# Minibinder mutations against a Henriciella mobilis DUF2383 domain-containing protein

Target sequence: MLEKSENSRVLDALRRWLDLEVEHAQLKQQAVHIRSTLDDQILSRLLEDRASDVAQTMIRLGRELTELQSVQPADVGAKIYVLQQIIPLCDDETVCTGICQIIRADIERLDIKIERFSDERQKAG

Starting binder, 74 residues: MEEEEVKEAIDFLSNFGGEFAKELKELLKELFHALENSKDPEVREVLYEALEAFAEAVEEFYRRKERKKKRRRR

Modelled complex:
Amino acid sequence: MLEKSENSRVLDALRRWLDLEVEHAQLKQQAVHIRSTLDDQILSRLLEDRASDVAQTMIRLGRELTELQSVQPADVGAKIYVLQQIIPLCDDETVCTGICQIIRADIERLDIKIERFSDERQKAG
Amino acid sequence: MEEEEVKEAIDFLSNFGGEFAKELKELLKELFHALENSKDPEVREVLYEALEAFAEAVEEFYRRKERKKKRRRR
């Protein structure tokens, strides 16, 4: 299926990013479980600290992902997904604002591409 | 139909100041506009799912932000 040669650097980067999202969610869930069930505040704090480190990496790599060129609608969807997951993690609204601006530029460019498909509607349908 | 939910999210964001809230409003408007102009069903599906999920996430973010602010001031 990758023989179509429609490389999506965005989707490749998303795959790596999703591994971090899984790790982050697991650490947060473990920290909650340890605190509420085993009443271990020290271990719960260590797990939250590790989750915070993973979150910082998620923010950095998410920014890098959004800076890759979108070439298909799925790439825009991927960037929006990353943004919505980063929003609750990000201390600096400037980062999320910048990501919004990149996605808005992608939508405008894809809108131009969609208009070209409309002109070829005679051919497709 | 779903137009009402997008409008409600935009109205909700209008209660919050700052550049981030403004950018989120513009992104929501632009996603909705792209939906209206798209004739490709695959593109419409991707943008619709993104629009709905994103509006919900943004609303939840600001609700949680107000909850945290309230707890810190207590």

The site is mostly helical. It combines nonpolar target residues (Ile80, Leu83, Ile87, Cys96, Cys100, Ile103, Ile107) with polar and charged ones (Gln84, Glu93, Thr97, Gln101, Arg104), and the binder covers it with helices 2 and 3. Below, residues numbered up to 65 are the binder's, and those from Pro73 onward are the target's.

All structures and binding effects here come from computation, not measurement. Each variant is built on and compared with the template, the best design so far.

1. Binder Phe54 goes to Tyr and Phe61 to Ile. Both sit on helix 3, where Phe54 rests against target Ile80 and Leu83, and Phe61 against Ile87. The predicted verdict is a large impairment. No reliable binding pose emerges. A hydroxyl may be hard to bury beside these nonpolar residues, and Ile may cover Ile87 less well than a ring.

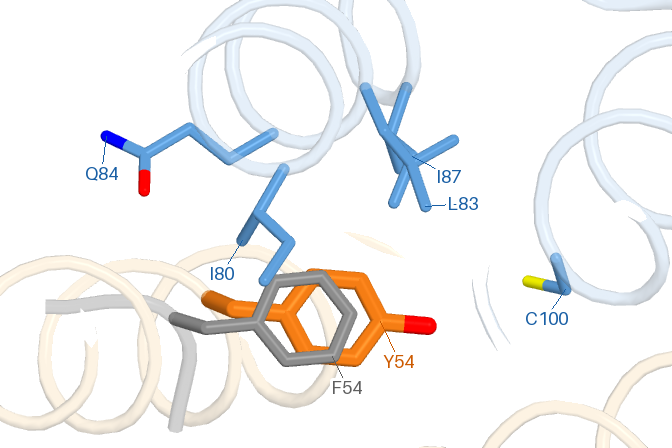
Phe54 to Tyr near target Ile80, Leu83 and Ile87, with the old side chain gray, the new one orange and target residues blue. These views use one predicted model apiece and draw its polar contacts as dashes; the discussion ignores those that don't recur across predictions.

2. On helix 2, Glu23 goes to Leu and Glu30 to Asn. Both glutamates form salt bridges with target Arg104, and Glu23 also touches Thr97 and hydrogen-bonds to Gln101. The variant is predicted to bind far worse. Its position on the target is uncertain, plausibly because neither neutral replacement can pair with the arginine's charge.

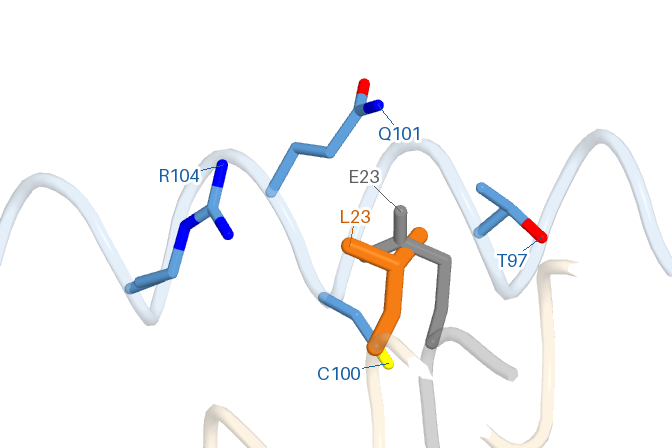
Glu23 to Leu, with target Thr97, Gln101 and Arg104.

3. Ala34 goes to Gly and Lys39 to Val. Ala34, on helix 2, grazes target Ile107, and the loop residue Lys39 grazes Ser118. The modelled complex appears less stable than the template's. Neither new residue holds a contact. Such slight losses explain little, though glycine may also loosen the helix.

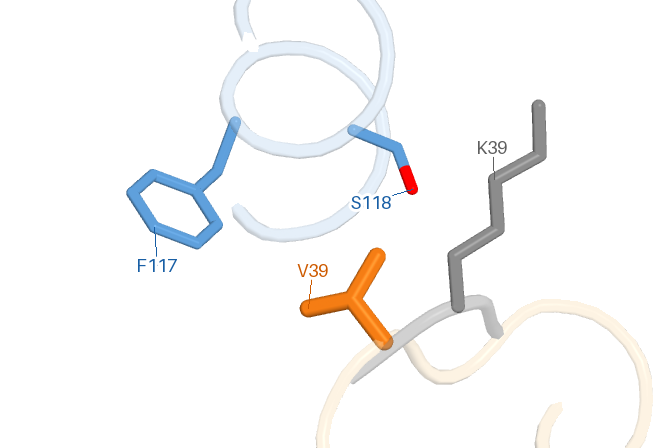
Lys39 to Val, with target Phe117 and Ser118.

4. Glu23, Leu27 and Phe54 each go to Tyr. Glu23 bonds to target Gln101 and Arg104, Leu27 on helix 2 lies against Cys100, Ile103 and Arg104, and Phe54 meets Ile80 and Leu83. In the prediction, the binder holds the target far less tightly. It finds no dependable pose. Three large phenolic rings probably crowd the interface, and a salt bridge is forfeited too.

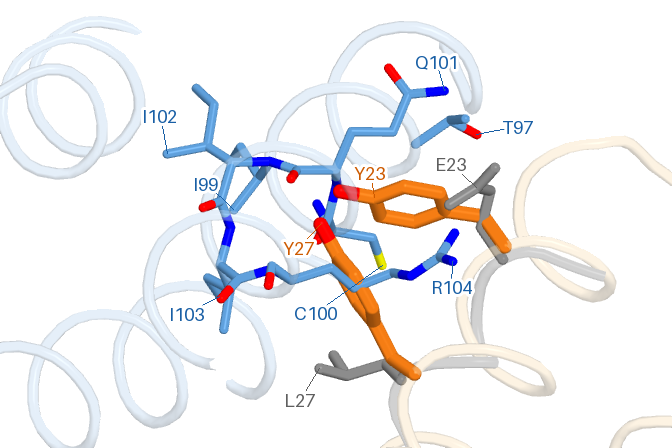
Leu27 to Tyr and Glu23 to Tyr, laid onto the template's pose, with target Cys100, Gln101, Ile103 and Arg104.

5. Glu23 goes to Tyr and Val58 to Leu. Glu23 contacts target Thr97, Gln101 and Arg104, while Val58 on helix 3 only brushes Ile87. The variant is expected to lose much of its affinity. The model cannot place it with confidence. Loss of the carboxylate at 23 is a likely cause, although Leu58 may contribute.

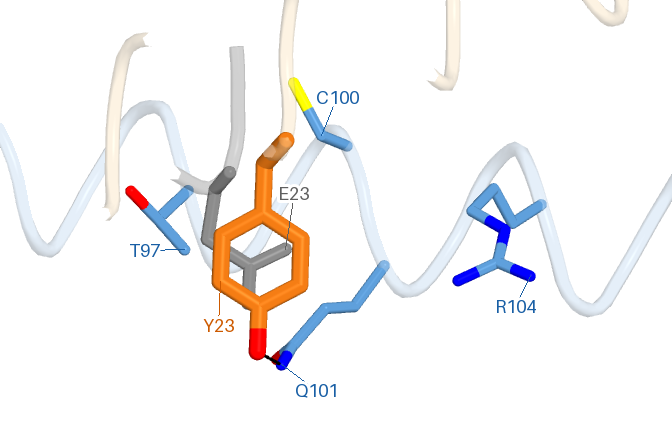
Glu23 to Tyr, with target Thr97, Gln101 and Arg104.

6. Leu24 goes to Trp, Asn37 to Arg and Val46 to Tyr. Leu24 on helix 2 rests on target Cys100, while Asn37 (helix 2) and Val46 (helix 3) lightly touch Asp111 and Pro73, respectively. The prediction classes the variant as strongly affinity-lowering. No clear binding mode remains. All three side chains grow, and the indole at 24 may be too bulky for the space by Cys100.

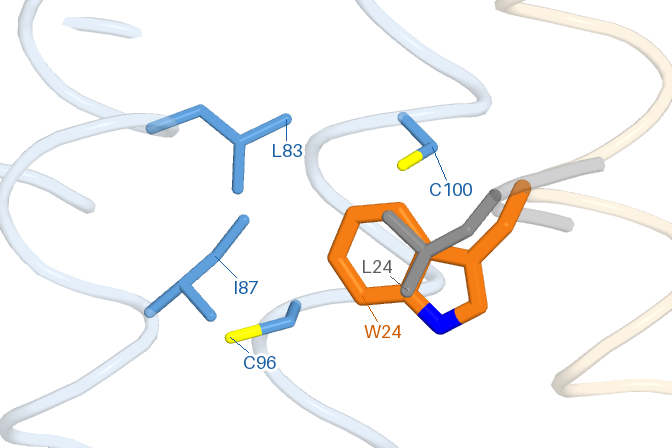
Leu24 to Trp, with target Ile87, Cys96 and Cys100.

7. Ala53 goes to Gly and Phe54 to Leu. On helix 3, Ala53 skims target Gln84, and Phe54 sits on Ile80 and Leu83. The computed verdict is a large improvement, and both mutations enter the template. Gly53 still skims Gln84, Leu54 now packs against it, and binder Glu19 gains contact with Thr97. Smaller side chains may let the helix settle more closely, though the two effects cannot be separated.

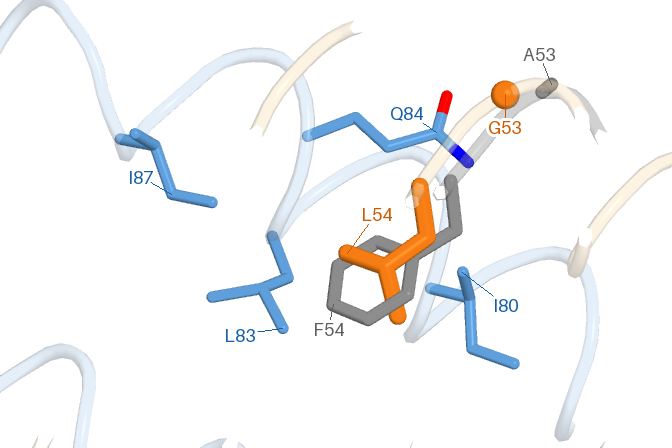
Phe54 to Leu and Ala53 to Gly, with target Ile80, Leu83 and Gln84.

8. Glu23 goes to Gly and Val58 to Ile. Glu23 bonds to target Gln101 and Arg104, and Val58 is at the edge of Ile87. The variant is predicted to bind much worse. Gly23 makes only glancing contacts, Ile58 has no lasting partner, and Glu19 leaves Thr97. Glycine can supply neither of the glutamate's side-chain bonds, which probably accounts for much of the drop.

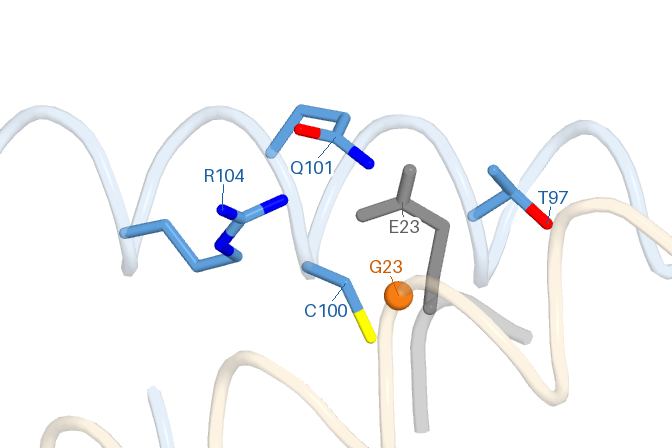
Glu23 to Gly, with target Cys100, Gln101 and Arg104.

9. Glu23 goes to Ser, Leu31 to Ile and Ala50 to Tyr. Glu23 links target Gln101 and Arg104, Leu31 on helix 2 spans Ile80 and Ile107, and Ala50 on helix 3 meets Ile80. The modelled complex appears less stable. Ser23 keeps the Gln101 hydrogen bond without the salt bridge, Ile31 loses Ile107, and Tyr50 adds Gly77. The binder shifts, Val43 leaves Pro73, and Glu30 nears target Glu108. Lost charge pairing and this repulsion may outweigh the added packing.

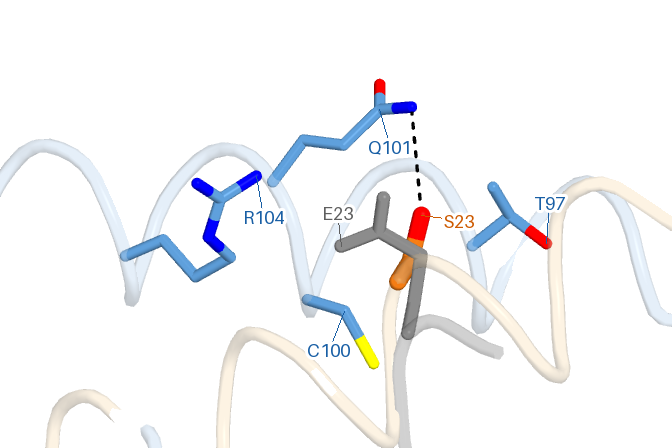
Glu23 to Ser, with target Thr97, Gln101 and Arg104.

10. Glu19 goes to Leu and Phe61 to Val. Glu19 on helix 2 leans on target Thr97, and Phe61 on Ile87. With these mutations, the binder is predicted to hold less tightly. Both new residues keep the same partners, so the contacts offer no clear explanation. Valine may simply bury less of Ile87.

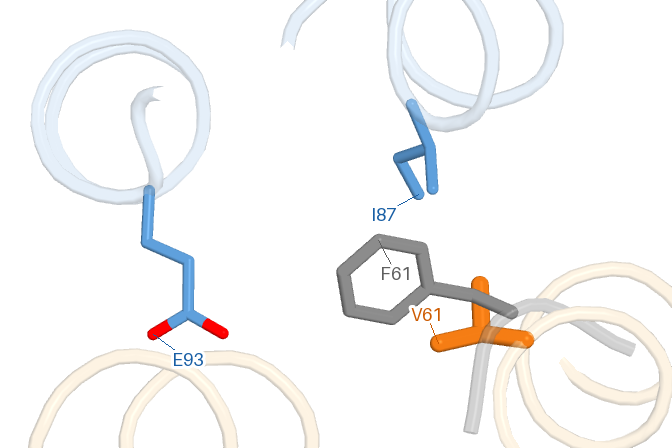
Phe61 to Val, with target Ile87 and Glu93.

11. Glu23 goes to Ser and Lys65 to Leu. Each forms a salt bridge, Glu23 with target Arg104 and Lys65, on helix 3, with Glu93. The variant is expected to lose a great deal of affinity. Ser23 packs only against Cys100, which Leu27 also picks up, and Leu65 has no stable contact. The extra packing seems a poor exchange for two charge pairs.

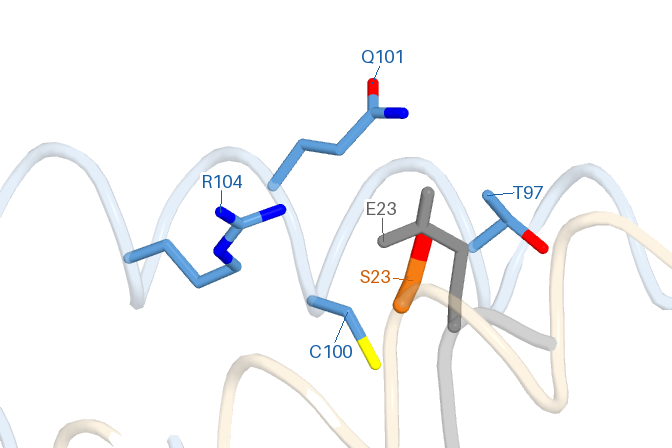
Glu23 to Ser, with target Cys100, Gln101 and Arg104.

12. Phe20 goes to Leu, Ser38 to Thr and Glu52 to Phe. Phe20 on helix 2 touches target Ile87, Glu93, Cys96, Thr97 and Cys100, whereas Ser38 (loop) and Glu52 (helix 3) have no regular partner. The prediction classes the variant as affinity-enhancing, and it becomes the template. Leu20 keeps only Glu93 and Cys96, Thr38 grazes Lys113, and Phe52 makes no steady contact. Elsewhere Glu23 gains Cys100, Leu24 gains Ile87 and Leu54 gains Ile80. Removing the ring may let these residues close in, but its share is not isolated.

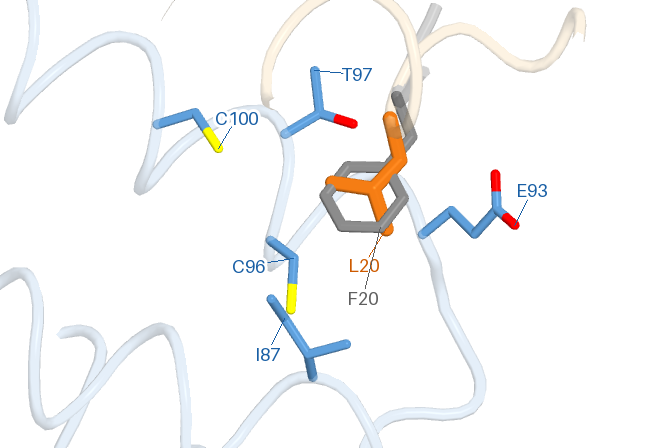
Phe20 to Leu, with target Ile87, Glu93, Cys96 and Cys100.

13. Glu19 goes to His and Leu54 to Val. Glu19 rests on target Thr97, while Leu54 now meets Ile80, Leu83 and Gln84, with a backbone hydrogen bond to the last. The predicted verdict is severe impairment. His19 hardly reaches Thr97, and Val54 retains only Ile80. The binder moves, losing contacts from Leu24 to Ile87, Leu47 to Ile112 and Phe61 to Pro88. Valine is probably too short to fill leucine's place.

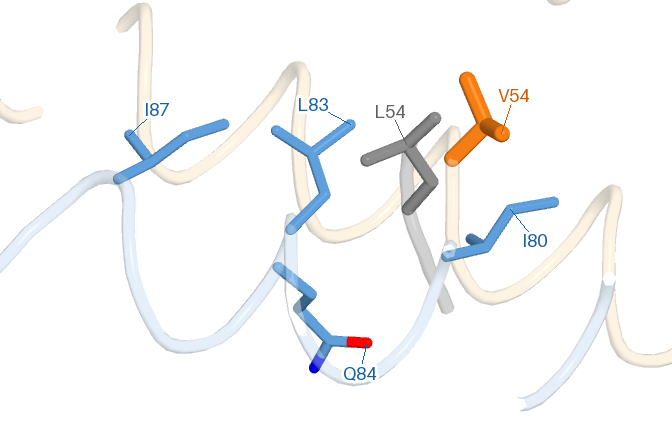
Leu54 to Val, with target Ile80, Leu83 and Gln84.

14. Glu30 goes to Asp and Phe61 to Tyr. Glu30 packs and pairs with target Arg104, and Phe61 covers Ile87 and Pro88. The variant is predicted to bind about as well, and the template stays. Asp30 keeps the salt bridge and Tyr61 keeps Ile87, though their other packing lapses. Lys39 leaves Phe117, and Leu27 gains Cys100. Preserving the charge and the ring appears to be enough.

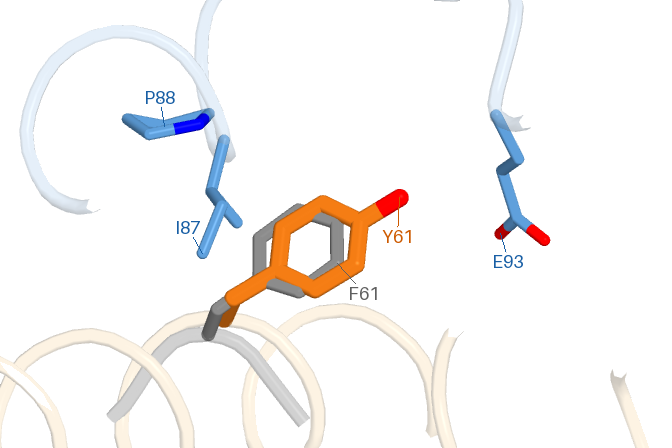
Phe61 to Tyr, with target Ile87, Pro88 and Glu93.

15. Leu20 goes back to Phe, Leu24 to Met and Phe61 to Tyr. Leu20 touches target Glu93 and Cys96, Leu24 touches Ile87 and Cys100, and Phe61 touches Ile87 and Pro88. The computed complex appears less stable. Phe20 regains Ile87 as Met24 loses it, and Tyr61 hydrogen-bonds to Glu93, but Glu23 loses Cys100 and its bond to Gln101. Since Tyr61 was tolerated in variant 14, the changes on helix 2 are the likelier cause.

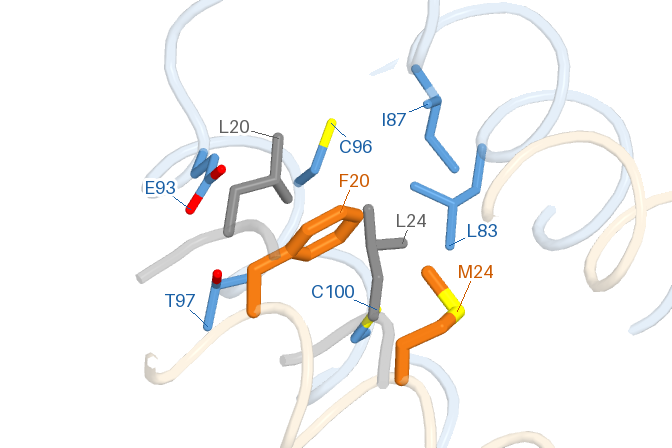
Leu20 to Phe and Leu24 to Met, with target Ile87, Cys96 and Cys100.

16. Glu23 goes to Lys, Leu24 to Ala and Asp40 to Pro. Glu23 bonds to target Gln101 and Arg104, Leu24 lies on Ile87 and Cys100, and Asp40, in a loop, has no consistent contact. The binder is predicted to hold less tightly. Lys23 touches Thr97 and Gln101 but forms neither bond, Ala24 scarcely reaches Cys100, and Pro40 stays clear. The binder shifts, gaining backbone hydrogen bonds to Glu93 and Thr97 but releasing Pro73, Ile112 and Phe117. A positive charge near Arg104 and a gap at 24 are plausible causes.

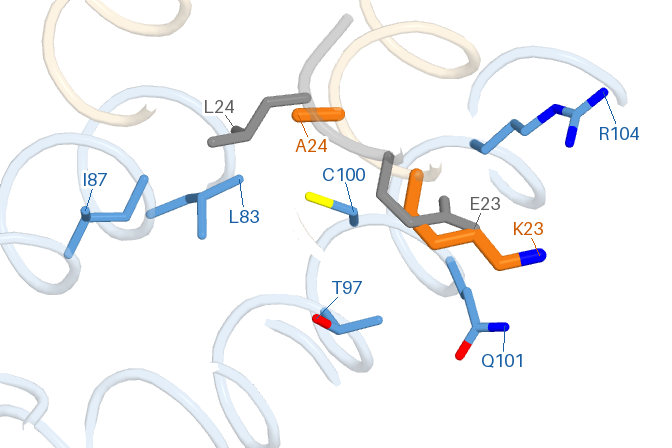
Glu23 to Lys and Leu24 to Ala, with target Ile87, Cys100, Gln101 and Arg104.

The best design is variant 12, which carries Phe20 to Leu, Ser38 to Thr, Glu52 to Phe, Ala53 to Gly and Phe54 to Leu. Its interface is modelled with confidence, and it is predicted to bind far better than the start.

Final sequence: MEEEEVKEAIDFLSNFGGELAKELKELLKELFHALENTKDPEVREVLYEALFGLAEAVEEFYRRKERKKKRRRR

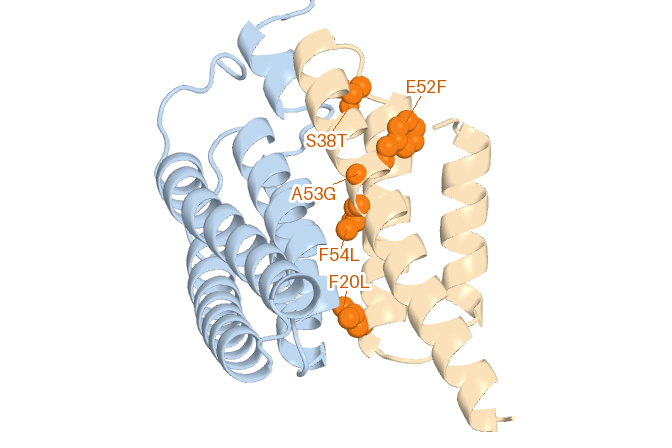
The final complex, with the target pale blue, the binder pale orange and side chains that differ from the start as orange spheres.

Against this target, the predictions favor moderately sized nonpolar side chains flanked by complementary charges. Binder leucines at 20, 24, 27, 31 and 54 cover target Ile80, Leu83, Ile87, Cys96, Cys100, Ile103 and Ile107. Position 61 suits an aromatic ring, Phe or Tyr, over Ile87. Target Arg104 is best met by Glu23, which also bonds to Gln101, and by Glu or Asp at 30, while Lys65 pairs with target Glu93.

The predictions argue against replacing Glu23, since every variant that does so fares worse. They also disfavor rings at 20, 24, 27 and 54, and short side chains at 24, 54 and 61. All these mutations come in combinations, so preferences at single positions remain inferences.